# Supplementary Note: Substitutions in a Minibinder Against a LacI-Family Transcriptional Regulator

The target is a LacI-family transcriptional regulator from Actinomycetes, and the sequence shown may be one domain of it. The binder is a 65-residue minibinder.

Target sequence: MVRFCHIPSARPAAAGLSCVDADNTGGARQAVSYLISSGRRAIATIAGPSNMIVADDRLAGYRSALAEGGLAPDGIVCRGDFTVESGEHAMLRLLDRHPALDAVFAASDLMAFGALRALRRLGVRVPDQVAVIGFDDATLARHTTPRLTTVRQPVEEMGARSVAELLAADGRCRTVVLPTSLVLREST

Starting binder sequence: DDVRPFVDEKINLRPRARRDDKGKAAYAKFVAERENGKISVRLYFPIEKLDRVLKRIKEVLDEHK

In silico complex, binder last:
Amino acid sequence: MVRFCHIPSARPAAAGLSCVDADNTGGARQAVSYLISSGRRAIATIAGPSNMIVADDRLAGYRSALAEGGLAPDGIVCRGDFTVESGEHAMLRLLDRHPALDAVFAASDLMAFGALRALRRLGVRVPDQVAVIGFDDATLARHTTPRLTTVRQPVEEMGARSVAELLAADGRCRTVVLPTSLVLREST
Amino acid sequence: DDVRPFVDEKINLRPRARRDDKGKAAYAKFVAERENGKISVRLYFPIEKLDRVLKRIKEVLDEHK
Repeated sequence: MVRFCHIPSARPAAAGLSCVDADNTGGARQAVSYLISSGRRAIATIAGPSNMIVADDRLAGYRSALAEGGLAPDGIVCRGDFTVESGEHAMLRLLDRHPALDAVFAASDLMAFGALRALRRLGVRVPDQVAVIGFDDATLARHTTPRLTTVRQPVEEMGARSVAELLAADGRCRTVVLPTSLVLREST
Repeated sequence: DDVRPFVDEKINLRPRARRDDKGKAAYAKFVAERENGKISVRLYFPIEKLDRVLKRIKEVLDEHK
């Protein structure tokens, strides 16, 4: 019996399993490096839950970009649960605690949409005062106001490669990490 | 958890919905099984992309036959 795992608490490679994943760390790093290169200096993240490897990987990418850019590597972090409401609440908390922040990386488009709602409610201009980047390139990213800069996951290729790896199983454990891409829109 | 299953004679694919706190499906997770070995695949992506992912998977399976 061959099993595909949902987001486990332990890395599949450590358990002797093959893995196909998006480059969550690299995608998050690229997003935050873009914010730094555009002059943002007080960059927060709305991270996903600590019990999910994808959330940890995206947080690691955020922190690595800060370190590479010479900013405080622990960063400014608030967690959500990948829902719009959690992103909205997290954005409100971030601004309350850090009124000088000038960008936010939300680890999903749903949370980024929540962040945009919070910023609009407070009269904060995006991207002029606070830039916003999401993650996923979900359909909503084309329809937010402003339209959402985000990280695209190659989900069709991930699905296809996962099955190809399953069919080609030869006893070797392989890790396949597929690249993401930054999709620039109007929120940055 | 109630996303439509896709079954092939070699592989049992059971896509699962990960629901938010309002019961709405937001993300997809695949559970894929083959009887003769262990493979783990972790897919986590917006549920709206599930049909395109399944279509691409079906194409790969058809090419394999």

All structures here are modelled, and every stated effect on binding comes from a computed interface score; nothing was measured at the bench.

## 1. R52K

The first variant carries the substitution R52K, in the binder's helix, and is expected to leave affinity about where it was. In the starting design, R52 lies against target E156 and forms a salt bridge with it. Lysine keeps the positive charge, which may be why little changes. The model does not place K52 reliably, however, so its own contacts cannot be read. The starting design remains the parent.

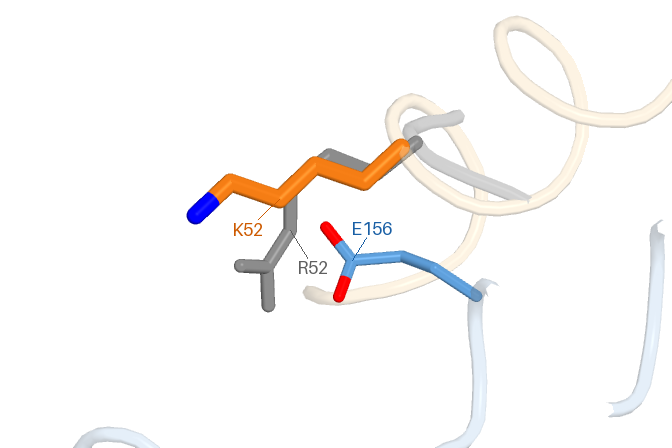
Close-up of R52K, with the old side chain in gray, the new one in orange and target residue E156 in blue. The close-ups each come from a single predicted structure, whose polar contacts are dashed; the description keeps to bonds found in a majority of the models.

## 2. R34Y

R34Y, on the binder's second strand, is expected to make no real difference to affinity. The parent's R34 side chain hydrogen-bonds to the backbone of target L166 and L167. Y34 gives that up and rests against L167 instead. Binder I11 also loses its contact with L166, and binder R42 its contact with I7. An aromatic ring suits a leucine surface, which may offset the lost hydrogen bonds. The parent is unchanged.

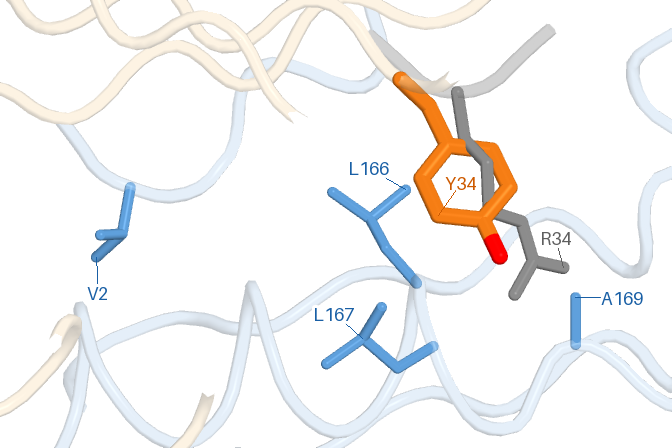
Close-up of R34Y near target residues V2, L166, L167 and A169.

## 3. L43S

L43S, in a binder loop, is expected to enhance affinity strongly, and this variant becomes the new parent. In the old parent, L43 touches target M158. In the new one the binder sits differently on the target: the backbone of S43 hydrogen-bonds to target D21, and its side chain hydrogen-bonds to D21 and N24. Binder F6 now meets L167, while R18 reaches the backbone of D81 and the side chain of F82. R42 loses its contact with I7. A small polar residue probably suits the polar D21 and N24 better than leucine would, but the whole placement moves, so the gain cannot be assigned to these hydrogen bonds alone.

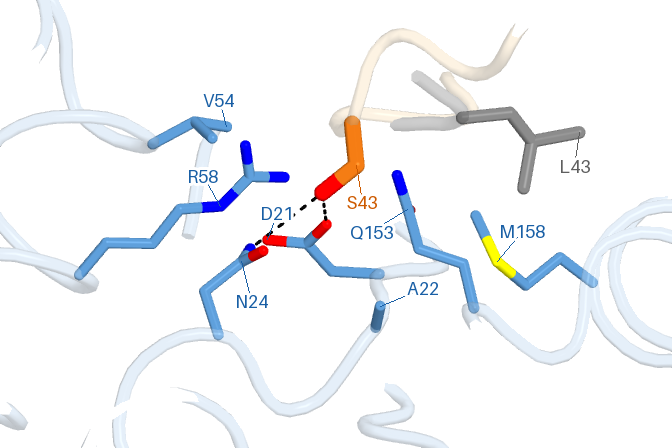
Close-up of L43S, with the old binder laid onto the new pose, near target residues D21, A22, N24, V54, R58, Q153 and M158.

## 4. R18M

Made on the new parent, R18M is expected to hurt binding. R18, on the binder's first strand, hydrogen-bonds to the backbone of target D81 and lies against F82. M18 turns to V2 and F4 instead. Contacts elsewhere go too: binder F6 leaves L167, and binder D21 leaves T83 and E85. Methionine's side chain cannot replace arginine's hydrogen bond, a likely part of the cost. The parent stays.

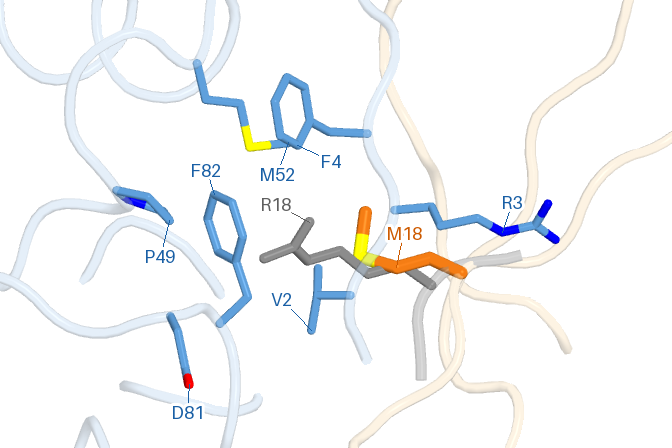
Close-up of R18M near target residues V2, R3, F4, P49, M52, D81 and F82.

## 5. F45K

F45K, in the loop leading to the binder's helix, is expected to reduce affinity. The parent's F45 sits against target V155. With lysine there, the binder adopts a different pose, and K45 has only a slight contact with F82. A charged, flexible chain is a poor substitute for an aromatic ring beside a valine, which may explain the loss. The parent is kept.

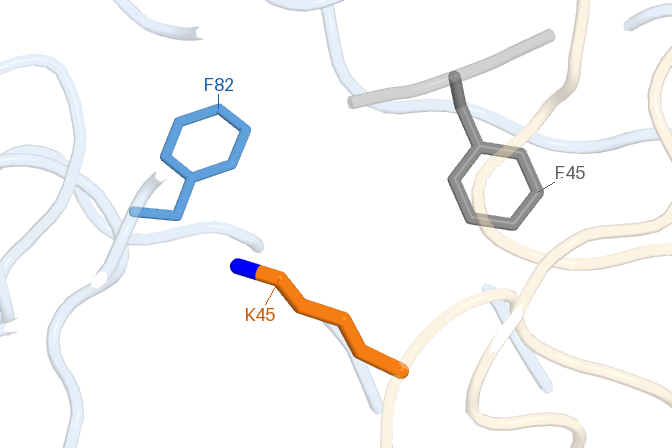
Close-up of F45K, with the old binder laid onto the new pose, near target residue F82.

## 6. S43K

S43K returns to the position changed in the current parent, and it is expected to hurt binding badly. Serine's backbone hydrogen bond to target D21, and its side-chain hydrogen bonds to D21 and N24, can no longer be relied on, because the model finds no trustworthy placement for K43. Lysine's positive charge might have been thought to suit the acidic D21. Its bulk is the likelier problem, since leucine, also larger than serine, fared worse here as well. The parent does not change.

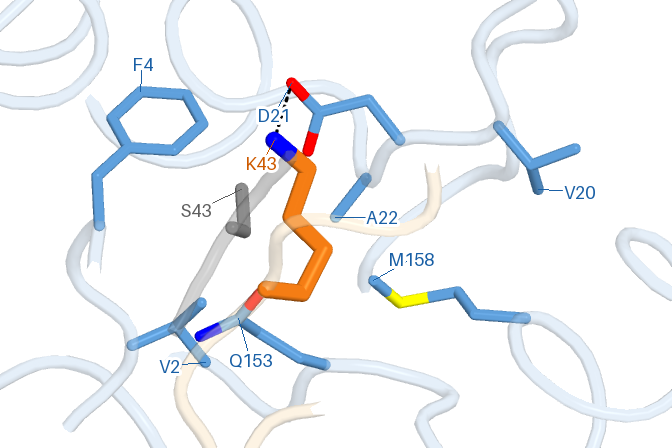
Close-up of S43K near target residues V2, F4, V20, D21, A22, Q153 and M158.

## 7. F6H

F6H, in a loop near the binder's start, is expected to leave affinity essentially unchanged. The parent's F6 touches target L167, whereas H6 holds no lasting contact with the target. Elsewhere, binder K38 comes to rest against L17, and Y27 loses its hydrogen bond to the backbone of F82. The F6 contact therefore seems to contribute little in the model. The parent carries on as before.

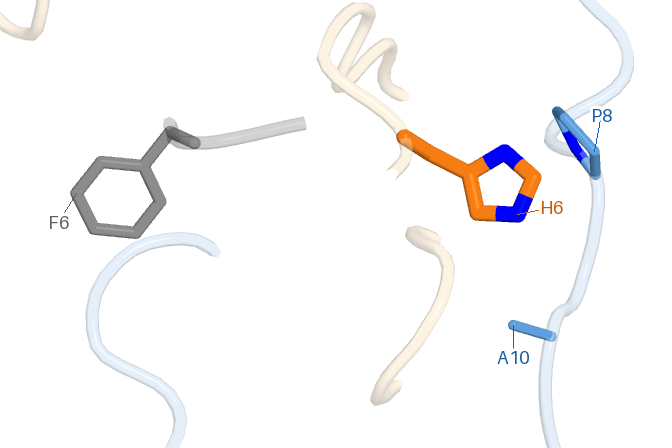
Close-up of F6H, with the old binder laid onto the new pose, near target residues P8 and A10.

## 8. F45H

F45H is expected to reduce affinity. Like the parent's phenylalanine, H45 still lies against target V155, so the direct contact survives. Losses appear elsewhere: binder R18 leaves F82, binder D21 leaves E85, and R42 no longer pairs backbone to backbone with V20. Histidine is smaller and more polar than phenylalanine, so it may be a weaker partner for valine. The parent remains in place.

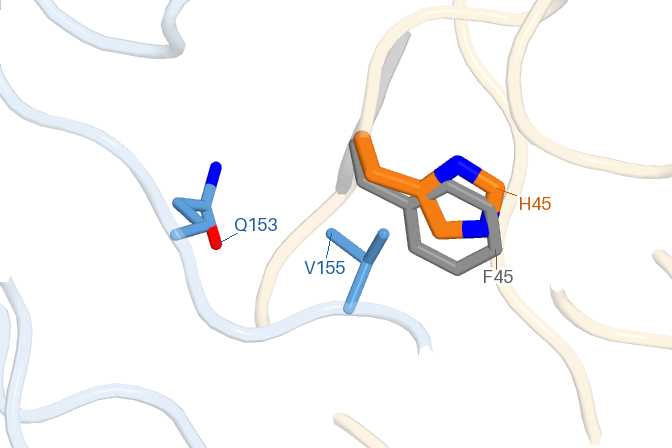
Close-up of F45H near target residues Q153 and V155.

## 9. V53I

V53I, in the binder's helix, is expected to hurt. Both the parent's V53 and the new I53 touch target V155. Some contacts are gained: binder V41 meets V20, the backbone of R42 hydrogen-bonds to D21, and the S43 side chain hydrogen-bonds to the backbone of A22. Others go, namely F6 with L167, R18 with the backbone of D81, and binder D21 with E85. This mixed picture does not explain the result, though the extra bulk of isoleucine may fit less well. The parent is retained.

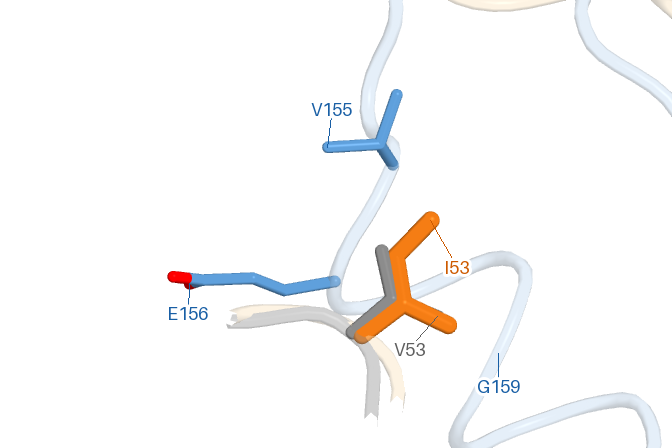
Close-up of V53I near target residues V155, E156 and G159.

## 10. P46H

P46H, just before the binder's helix, is expected to reduce affinity. The parent's P46 touches target D136 and A138; H46 keeps only A138. Binder Y27 gains a hydrogen bond to D136, S40 meets L17, and R18 moves to M52, giving up the backbone of D81 and the side chain of F82. F6 also leaves L167. The lost D136 contact may contribute, but so many changes at once leave the cause open. The parent holds.

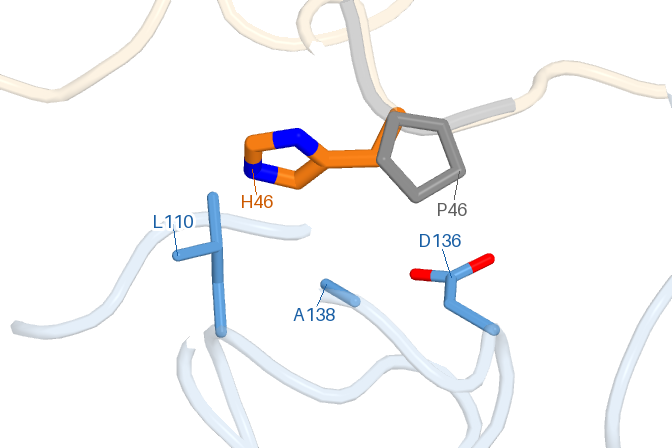
Close-up of P46H near target residues L110, D136 and A138.

## 11. F45Y

F45Y is expected to have almost no effect on affinity. Y45 rests against target V155 just as the parent's F45 does. Binder R18 swaps D81 and F82 for M52, K38 gains L17, and F6 loses L167. Tyrosine keeps the large ring of phenylalanine, which is probably why it is tolerated where lysine and histidine are not. The parent still stands.

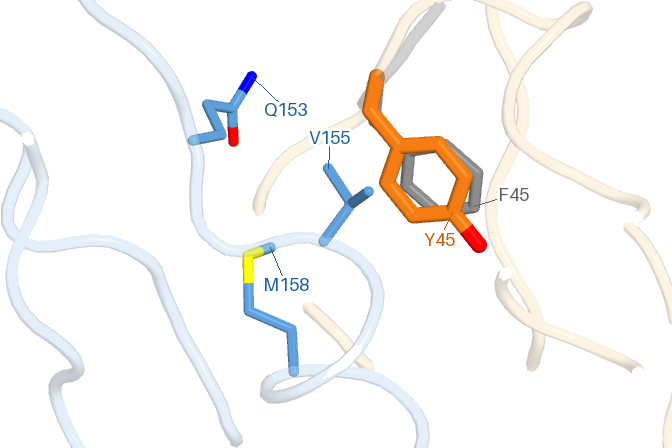
Close-up of F45Y near target residues Q153, V155 and M158.

## 12. V41Y

V41Y, on the binder's third strand, is expected to reduce affinity severely. The parent's V41 makes only light contact with target V20, M158 and S162. Y41 lies against S162, but the binder shifts on the target, and contacts of F6 with L167 and of R18 with F82 disappear, as does Y27's hydrogen bond to the backbone of F82. Tyrosine is much larger than valine, and the space here may not admit it. The parent is untouched.

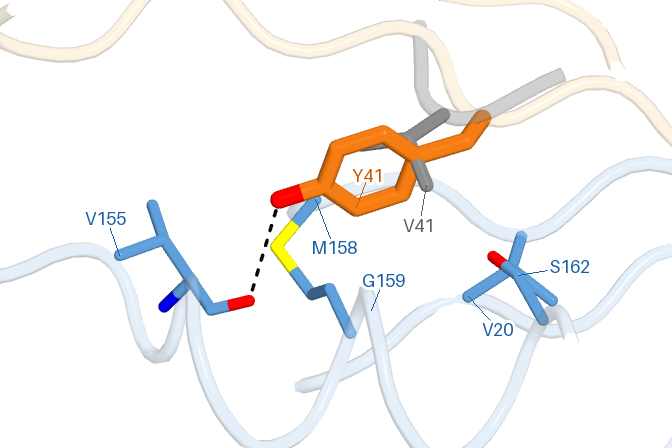
Close-up of V41Y near target residues V20, V155, M158, G159 and S162.

## 13. R42A

R42A, in the loop after the third strand, is expected to leave affinity much the same. The parent's R42 forms salt bridges with target D21 and D57, touches D21 and I53, and pairs backbone to backbone with V20. A42 keeps the V20 pairing and a contact with D21 but has no charge to offer. The retained backbone pairing may matter more here than the salt bridges. The parent goes forward unaltered.

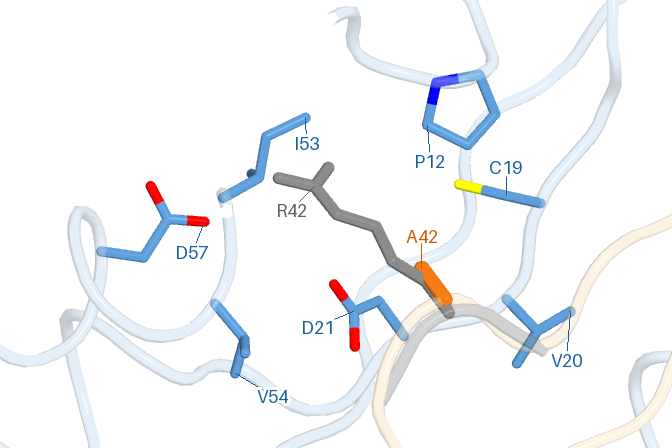
Close-up of R42A near target residues P12, C19, V20, D21, I53, V54 and D57.

## 14. Y27F

Y27F, on the binder's second strand, is expected to hurt binding. The parent's Y27 touches target F82 and L110, and its side chain hydrogen-bonds to S108 and to the backbone of F82. F27 keeps both ring contacts but, lacking the hydroxyl, loses both hydrogen bonds, which is a plausible reason for the drop. Binder D21 also leaves E85, and R42 gives up its pairing with V20. The parent persists.

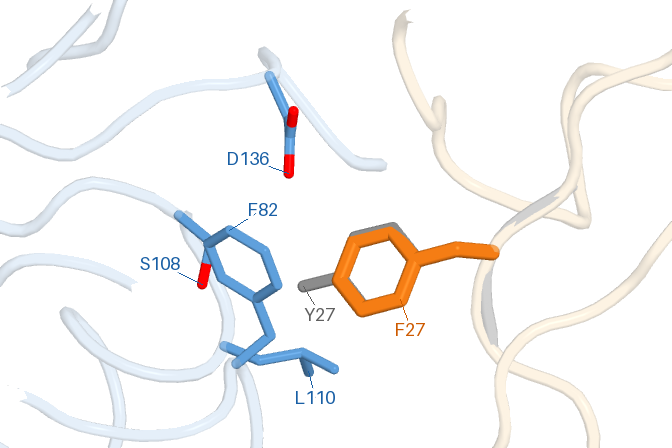
Close-up of Y27F near target residues F82, S108, L110 and D136.

## 15. S40P

S40P, on the binder's third strand, is expected to hurt binding drastically. The parent's S40 pairs backbone to backbone with target S18 and V20. Proline has no backbone N–H to give, so it suits a paired strand poorly, and the model finds no dependable placement for this variant. The parent is kept.

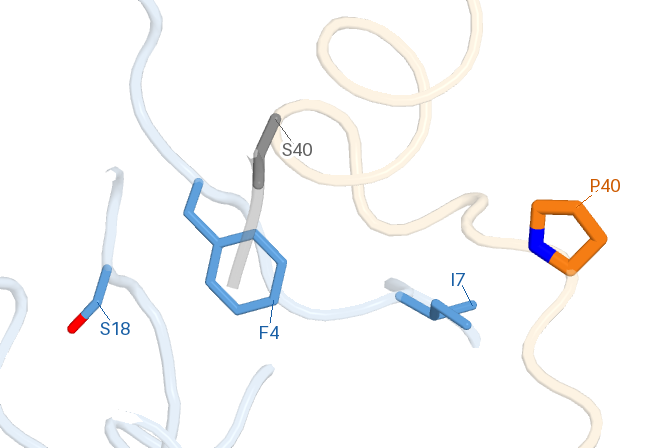
Close-up of S40P, with the variant laid onto the earlier design's pose, near target residues F4, I7 and S18.

## 16. I39V

I39V, also on the third strand, is expected to enhance affinity, and it becomes the new parent. V39 touches the same target residues as I39 did: S18, S162, E165 and L166. Binder Y27 loses its contact with F82 and its hydrogen bond to that residue's backbone. The contacts therefore do not explain the gain; a slightly smaller side chain may simply fit better.

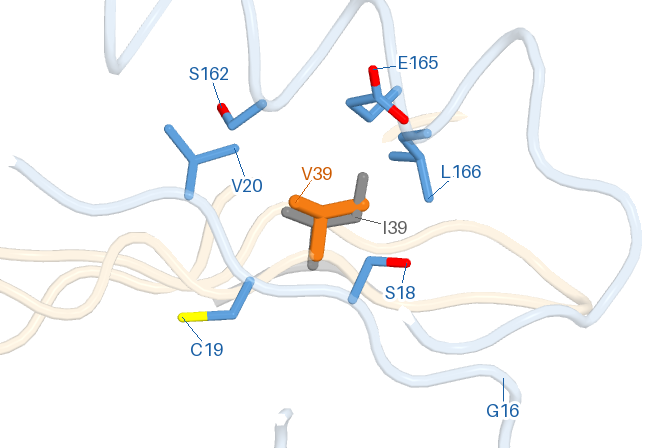
Close-up of I39V near target residues G16, S18, C19, V20, S162, E165 and L166.

## The final design and what this target wants

The best design overall carries L43S and I39V, and is expected to bind far more strongly than the starting design.

Final binder sequence: DDVRPFVDEKINLRPRARRDDKGKAAYAKFVAERENGKVSVRSYFPIEKLDRVLKRIKEVLDEHK

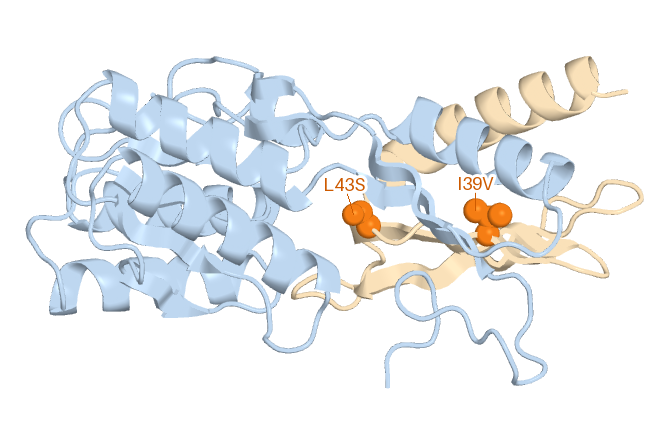
The whole final complex, with the target in pale blue, the binder in pale orange and the side chains that differ from the start as orange spheres.

The predictions favor a binder whose third strand pairs with the target's strand at S18 and V20. Position 40 needs a residue that allows this pairing, so proline should be avoided. Position 39 favors valine over isoleucine, and position 41 a small nonpolar residue rather than tyrosine.

Position 43 shows the largest effects. Serine, small and polar, is preferred beside target D21 and N24, while leucine and lysine both fare much worse. Part of serine's advantage may come from the new placement that accompanies it.

Around target V155, position 45 calls for a large aromatic ring: phenylalanine or tyrosine, not histidine or lysine. Valine is preferred to isoleucine at position 53, and proline to histidine at position 46, for reasons the contacts leave unclear.

Near target F82, arginine is favored over methionine at position 18. Tyrosine is favored over phenylalanine at position 27, although its hydrogen bond to the F82 backbone is also missing from the improved final design, so that bond is not essential.

Positions 6, 34, 42 and 52 tolerate the single substitutions tried. Even the salt bridges of R42 appear dispensable, so an added charge pair is no guarantee of a better predicted interface.